Researcher: A lone asparagine sits beside a patch of leucines and alanines on our target, a bacterial Cupin 2 conserved barrel domain-containing protein. The binder is a nanobody, and both chains are numbered sequentially, without an antibody scheme.

Target: MKKTGRNALTLARGNDLTVVLMALKDQAMLHEHTAPGPITVTVLSGHVEFSTATESEPLRLRIGDAAVCAAHLPHWVKALEDSAFLLMIGGRAE

Starting nanobody: QVQLQESGGGLVQAGGSLRLSCKASGITVSDYVMTWYRQAPGKERELVALIFLSGFTFTVDSVKGRFTISRDNVQNTVYLEMNNLKPEDTAVYYCNALDLLDDIQYWGQGTQVTVSS

The two are predicted to dock like this:
């Protein structure tokens, strides 16, 4: 187990898109990040909260739910139970 | 003791089909991210397809529409169905079991797939 309660497996890495399978243990957090391109979070198992700097309340996402976030917008993810999700990161922004 | 045993490889003409099997013992395949990798001579090992615990599958673009990963929980076996095979699919194919939360991996010994033109 990683010390942070999170782990990642890169599935694809291209010039225009990176796809990562992420796992978080219950209550673990993917700390506030920004990305150079837009991102999507799609839940494969468990239950997470997805937060951005522009929304006053987090989104609660379960299996099959997804959220999107614009390039450079601060965001973070908190697991409400052991969870896994796809993180897709767009590569090209003007 | 965890063991992953691949089988089903061999020599096949281009356009042909093969089904690889990965029989697991010592683990339950539905508790792991089960992945097929391949390695051609002189190249880095590359991910081909995976099946997540829930049954979600991912397949890389180079084989999408031609290869299908599946899982039989009763037989504790993962399959890779390979159709419309091409010479560039020639490689040793490896089965991998990953516990992503605890970062524990197991590897099979590999099975050779050779596609002749």
């Amino acid at each position: 187990m990683k010390k942070t309660g999170r782990n990642a497996l890169t599935l694809a890495r291209g010039n225009d898109l990176t796809v990562v399978l992420m796992a978080l243990k219950d209550q673990a957090m993917l700390h506030e990040h920004t990305a150079p391109g837009p991102i999507t979070v799609t839940v494969l198992s468990g239950h997470v909260e997805f937060s951005t700097a522009t929304e006053s309340e987090p989104l609660r996402l379960r299996i099959g739910d997804a959220a999107v976030c614009a390039a450079h917008l601060p965001h973070w993810v908190k697991a409400l139970e052991d969870s896994a999700f796809l993180l897709m990161i767009g590569g090209r922004a003007e | 003791q965890v063991q992953l045993q691949e089988s089903g490889g061999g020599l096949v003409q281009a356009g042909g089909s093969l089904r690889l099997s990965c029989k697991a013992s010592g683990i339950t395949v539905s508790d792991y991210v089960m992945t097929w990798y391949r390695q051609a001579p002189g190249k880095e090992r590359e991910l081909v397809a995976l099946i997540f615990l829930s049954g979600f599958t991912f397949t890389v673009d180079s084989v999408k529409g031609r290869f299908t990963i599946s899982r039989d929980n009763v037989q504790n076996t993962v399959y890779l169905e390979m159709n419309n095979l091409k010479p560039e699919d020639t490689a040793v194919y490896y089965c991998n079991a990953l516990d992503l939360l605890d970062d524990i991996q197991y590897w099979g010994q590999g099975t050779q797939v050779t596609v002749s033109s």

How do they meet?

Modeller: Every structure and outcome here is a computed prediction, with no assay behind it. The nanobody's CDR2 loop covers the target's strand residues Leu11, Leu21, Leu44, Ala84 and Leu86. Its CDR3 loop reaches that asparagine, Asn7, and forms salt bridges with the target's Lys2 and Lys25.

Researcher: Do the nanobody changes p.Phe58Trp and p.Leu100Val sacrifice binding strength?

Modeller: Yes, predicted strength falls sharply. In the baseline, CDR2's Phe58 rests on the target's Leu11, while CDR3's Leu100 lies against Asn7, Leu21 and Ala23 and hydrogen-bonds to Asn7 through its backbone. The mutant has no reliable pose. Valine may be too short or tryptophan too bulky, but their effects cannot be separated here.

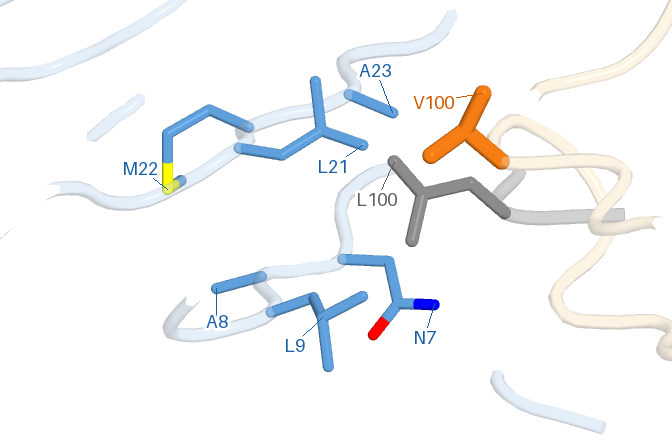
The p.Leu100Val change near Asn7, Leu21 and Ala23, with the old side chain gray, the new one orange and target residues blue. The close-ups each come from a single predicted structure, whose polar contacts are dashed; a bond that most other predictions lack is treated as absent in the text.

Researcher: Do p.Phe52Tyr and p.Ser54Arg, both in CDR2, reduce binding to the target?

Modeller: No, they are predicted to increase it, and this becomes the baseline. Tyr52 keeps phenylalanine's contacts with the target's Leu21 and Ala84 but leaves Leu44. Ser54 only grazed Leu44, and Arg54 has no stable partner. Meanwhile the nanobody's Leu53 picks up Leu44 and its Phe56 reaches Leu11, so the loop may simply sit better on the hydrophobic strands.

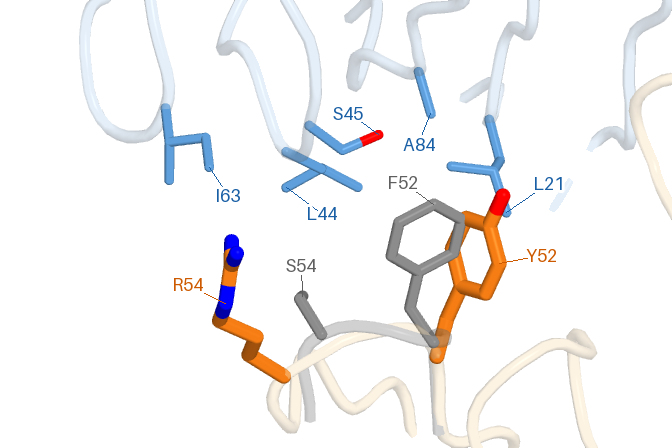
The p.Phe52Tyr and p.Ser54Arg changes with the target's Leu21, Leu44, Ile63 and Ala84.

Researcher: Tell me whether p.Leu50Met and p.Leu101Ile affect how the nanobody binds.

Modeller: They seem to: predicted binding weakens greatly. CDR2's Leu50 only brushed the target's Leu9 and Leu11, whereas CDR3's Leu101 nestled against Ala23, Leu24, Lys25 and Asp82. The mutant finds no dependable placement. Isoleucine branches closer to the backbone and may fit that spot poorly, though methionine could also be responsible.

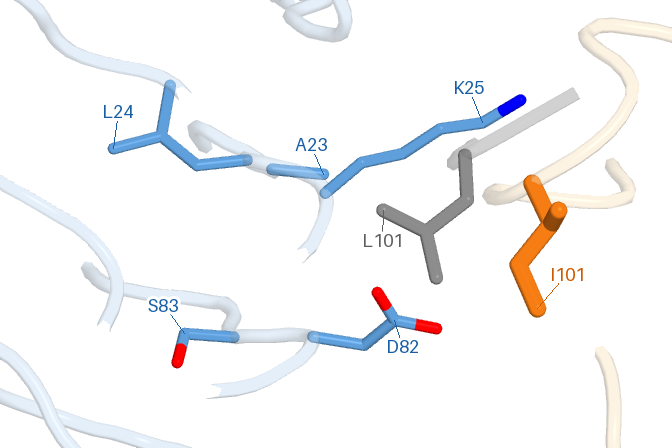
The p.Leu101Ile change, overlaid on the earlier pose, near the target's Ala23, Leu24, Lys25 and Asp82.

Researcher: Do p.Leu98Phe and p.Asp103Asn in CDR3 sacrifice strength?

Modeller: Yes, a great deal in the prediction, which leaves the pose uncertain. Leu98 lightly touched the target's Leu9, and Asp103 lay against Asn7 and hydrogen-bonded to it. Asparagine can still form hydrogen bonds but lacks the charge that may suit this lysine-bearing region. The larger phenylalanine might also crowd the loop.

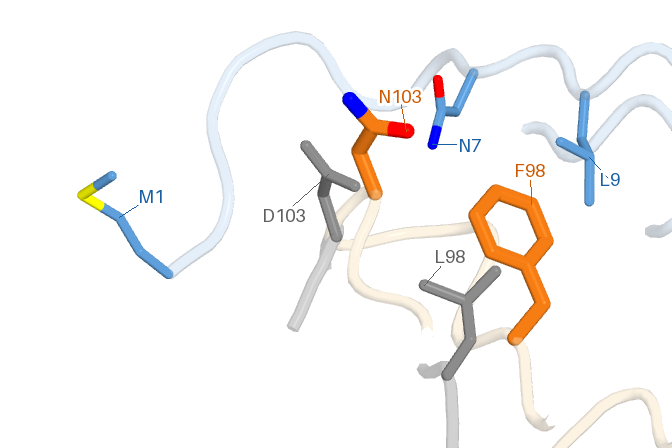
The p.Asp103Asn and p.Leu98Phe changes with the target's Met1, Asn7 and Leu9.

Researcher: Do p.Leu100Val and p.Asp103Val reduce binding?

Modeller: Yes, modelled binding drops steeply, with no convincing pose. Both original CDR3 residues hydrogen-bonded to the target's Asn7. Valine's side chain cannot replace aspartate's bond, and it has less reach than leucine toward Leu21 and Ala23, so the pair may loosen the grip on Asn7 from both sides.

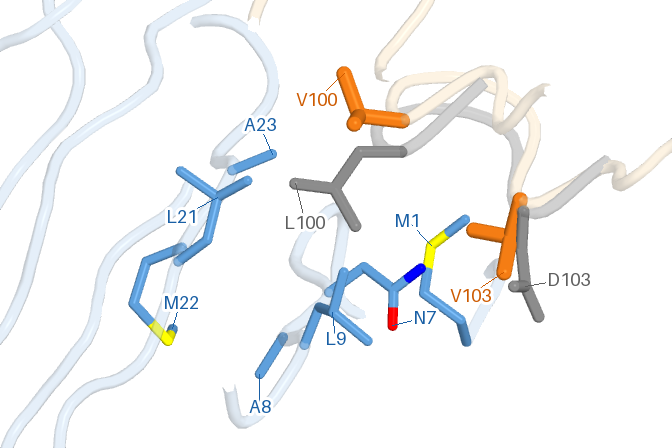
The p.Leu100Val and p.Asp103Val changes, overlaid on the earlier pose, around the target's Asn7, Leu21 and Ala23.

Researcher: Tell me whether p.Leu101Asn and p.Asp102Phe affect binding.

Modeller: They seem to: computed binding is far weaker, and the placement is unresolved. Leu101 supplied a nonpolar surface against the target's Ala23 and Leu24, and Asp102 paired with Lys25. Making the first polar and the second uncharged plausibly undermines both interactions.

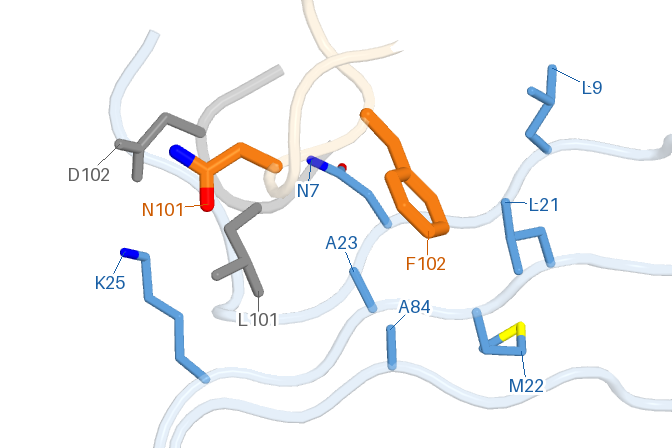
The p.Leu101Asn and p.Asp102Phe changes with the target's Leu21, Ala23, Lys25 and Ala84.

Researcher: Do p.Val33Leu and p.Arg54Ser sacrifice strength?

Modeller: Yes, heavily, by the prediction, and no trustworthy pose emerges. Val33 in CDR1 sat against the target's Leu21, where a longer side chain may not fit. Arg54 had no lasting contact, and serine was there at the start. That casts suspicion on Leu33 without isolating it.

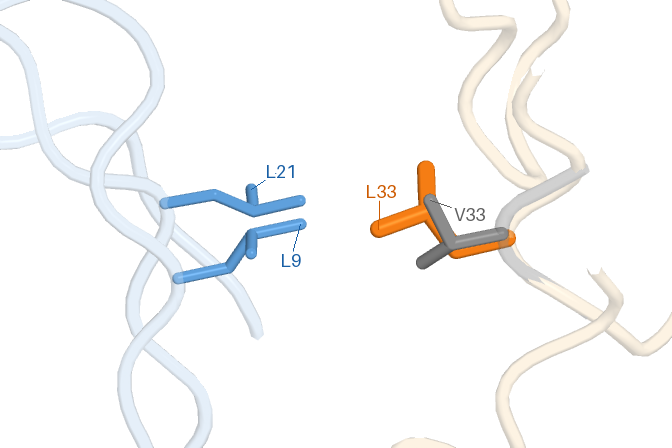
The p.Val33Leu change, overlaid on the earlier pose, beside the target's Leu9 and Leu21.

Researcher: Do p.Tyr52Phe and p.Asp103Asn reduce binding?

Modeller: Yes, predicted binding is much reduced, without a credible pose. Tyr52 contacted the target's Leu21 and Ala84, as phenylalanine did originally, and Asp103 bonded to Asn7. Asn103 appears again in a poor mutant, which suggests the charge matters, although losing tyrosine's hydroxyl may contribute.

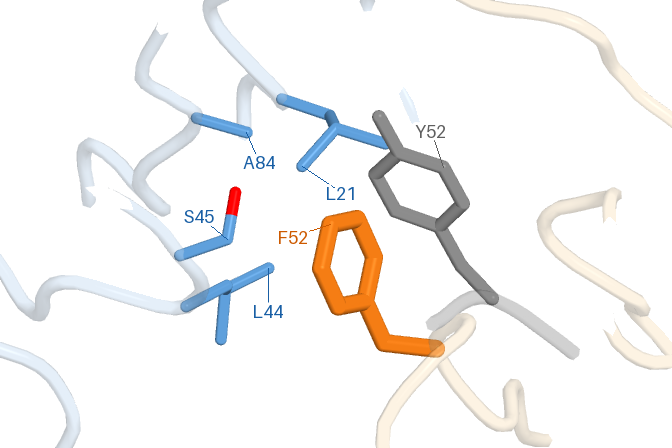
The p.Tyr52Phe change with the target's Leu21, Leu44, Ser45 and Ala84.

Researcher: Tell me whether p.Leu101Phe and p.Asp102Glu affect binding.

Modeller: They seem to: predicted binding improves, and both carry forward. Phe101 keeps the target's Ala23, Leu24 and Asp82, exchanging Lys25 for Ser83. Glu102 retains the Lys25 salt bridge and adds contact with Met1, while the nanobody's Asp103 gains a salt bridge to Lys2. A broader ring and a longer acid probably fit better while preserving the chemistry of each position.

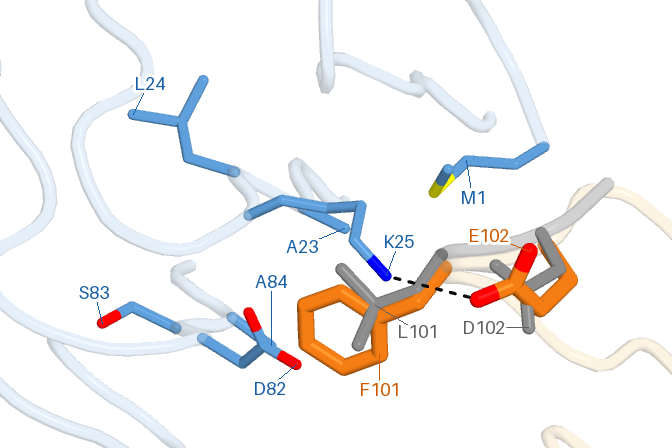
The p.Leu101Phe and p.Asp102Glu changes with the target's Met1, Ala23, Lys25, Asp82 and Ser83.

Researcher: Do p.Leu53Phe and p.Glu102Val sacrifice strength?

Modeller: Yes, some predicted strength is lost. In CDR2, Leu53 touched the target's Leu44 and Ser45, but Phe53 keeps only Ser45. Val102 makes a backbone hydrogen bond with Met1 but cannot pair with Lys25. The nanobody's Arg54 gains Ile63, yet Tyr52 loses Leu21 and Phe56 loses Leu11. The missing salt bridge and shifted CDR2 may both cost something.

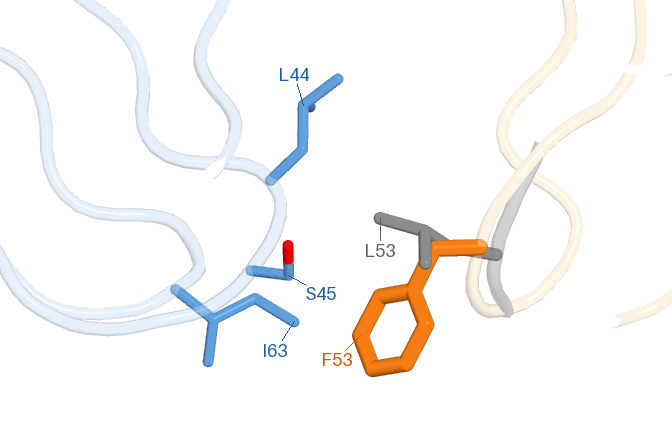
The p.Leu53Phe change with the target's Leu44, Ser45 and Ile63.

Researcher: Do p.Tyr52Phe and p.Phe101Ser reduce binding?

Modeller: Yes, severely in the model, which cannot settle on a pose. Position 52 keeps a ring that could meet the target's Leu21 and Ala84. Small, polar serine, however, can hardly replace Phe101 across Ala23, Leu24, Asp82 and Ser83, so I infer that it is the likelier cause.

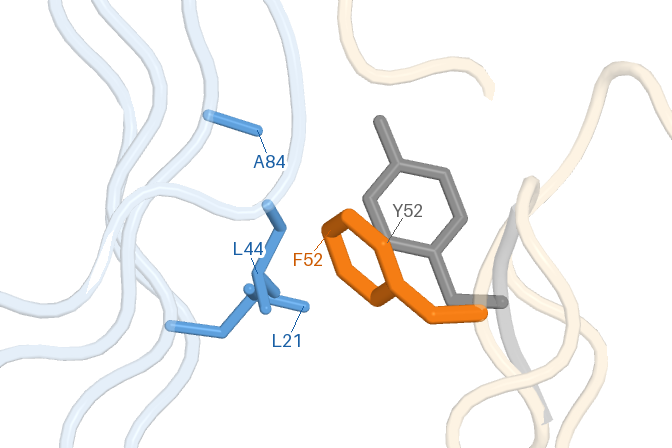
The p.Tyr52Phe change, overlaid on the earlier pose, near the target's Leu21, Leu44 and Ala84.

Researcher: Tell me whether p.Leu100Tyr and p.Phe101Leu affect binding.

Modeller: They seem to: expected binding weakens drastically, and the pose is doubtful. Phe101 reverts to a leucine that earlier baselines accommodated at the target's Ala23 and Leu24. Tyrosine is the newcomer, and may be too large for Leu100's place between Asn7, Leu21 and Ala23.

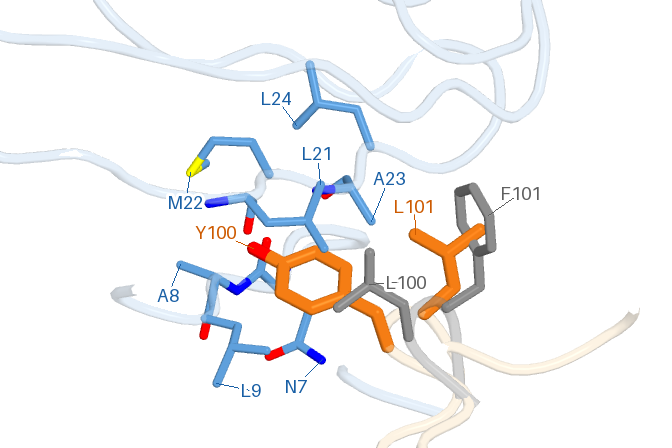
The p.Leu100Tyr and p.Phe101Leu changes, overlaid on the earlier pose, with the target's Asn7, Leu21, Ala23 and Leu24.

Researcher: Do p.Leu53Gly and p.Gln105His sacrifice strength?

Modeller: No, predicted strength improves, giving a new baseline. Gly53 gives up the target's Leu44 and Ser45, but neighbouring Tyr52 takes over both and hydrogen-bonds to Ser45. Tyr52 leaves Leu21, and Asp103 lies less closely against Lys2. Glycine may give the tyrosine room to move. CDR3's position 105 has no steady contact before or after, so contacts cannot explain any role for histidine.

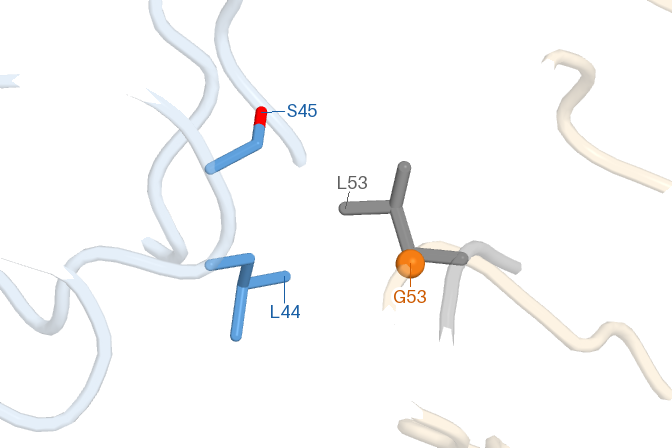
The p.Leu53Gly change beside the target's Leu44 and Ser45.

Researcher: Do p.Arg54Tyr and p.Phe101Ser reduce binding?

Modeller: Yes, the predicted loss is large. Arg54 rests on the target's Ile63 in this baseline, and Tyr54 does likewise. Ser101 merely skims Met1, Ala23 and Lys25, abandoning the ring's broad contact. The nanobody's Phe58 gains Ala12, while Tyr52 draws back from Ser45. The emptied space at 101 seems the main problem.

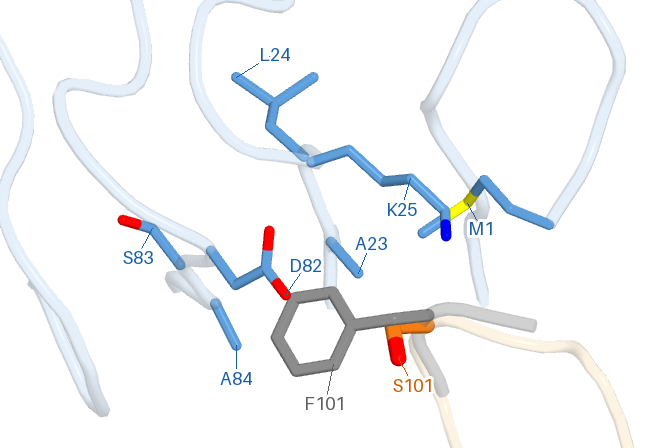
The p.Phe101Ser change with the target's Met1, Ala23, Leu24, Lys25, Asp82 and Ser83.

Researcher: Tell me whether p.Phe58Trp and p.Leu98Ile affect binding.

Modeller: They don't appear to: predicted binding is about the same, and the baseline stays. Trp58 keeps the target's Leu11 and extends to Ala12 and Val19, Ile98 grazes Leu9 as leucine did, and Asp103 settles against Lys2. The added contacts bring no clear benefit. Tryptophan fits here, which points toward Val100 in the first mutant, though the background differs.

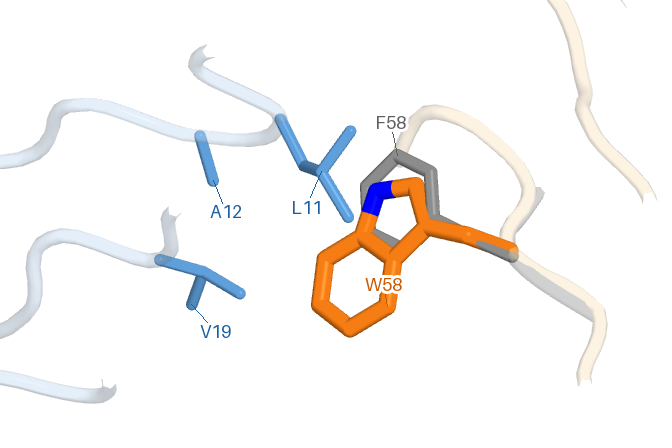
The p.Phe58Trp change with the target's Leu11, Ala12 and Val19.

Researcher: Do p.Leu50Lys and p.Phe58Gly sacrifice strength?

Modeller: Yes, the prediction is far poorer, with no secure pose. Glycine removes the ring covering the target's Leu11, and lysine brings a charge to where Leu50 brushed Leu9 and Leu11. Either could disrupt this hydrophobic patch.

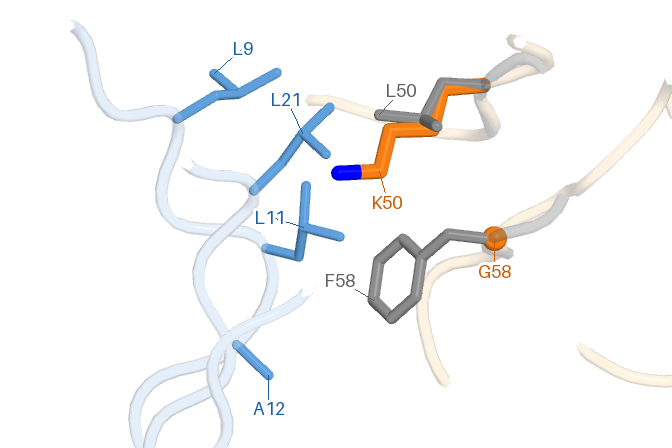
The p.Leu50Lys and p.Phe58Gly changes, overlaid on the earlier pose, near the target's Leu9, Leu11, Ala12 and Leu21.

Researcher: Which design is best overall?

Modeller: The one carrying p.Phe52Tyr, p.Leu53Gly, p.Ser54Arg, p.Leu101Phe, p.Asp102Glu and p.Gln105His. It is predicted to bind far better than the starting nanobody, with a confidently modelled interface.

Its sequence: QVQLQESGGGLVQAGGSLRLSCKASGITVSDYVMTWYRQAPGKERELVALIYGRGFTFTVDSVKGRFTISRDNVQNTVYLEMNNLKPEDTAVYYCNALDLFEDIHYWGQGTQVTVSS

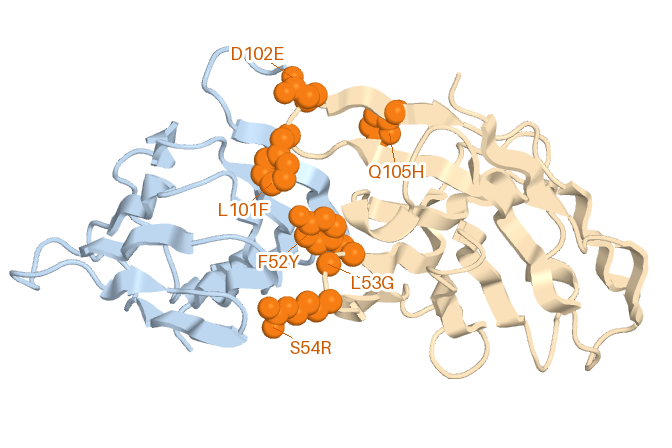
The final complex, with the target pale blue, the nanobody pale orange and side chains differing from the start as orange spheres.

Researcher: What does this target want from a binder?

Modeller: The predictions favor hydrophobic cover for its strands and acids toward its N-terminus and Lys25. The nanobody's Tyr52, Phe56 and Phe58 cover the target's Leu11, Leu44, Ala84 and Leu86, with Tyr52 hydrogen-bonding to Ser45 and a small residue at 53 apparently leaving it room. Val33 and Leu100 meet the target's Leu21, and a large hydrophobic side chain at 101 covers Ala23, Leu24, Asp82 and Ser83. Glu102 pairs with the target's Lys25, while Asp103 and the backbone of Leu100 hold Asn7.

Because changes come in pairs, individual preferences remain inferences. Still, the predictions favor avoiding resized side chains at 33 and 100, small polar ones at 101, loss of the acids at 102 and 103, and a charge at 50 combined with removal of the ring at 58.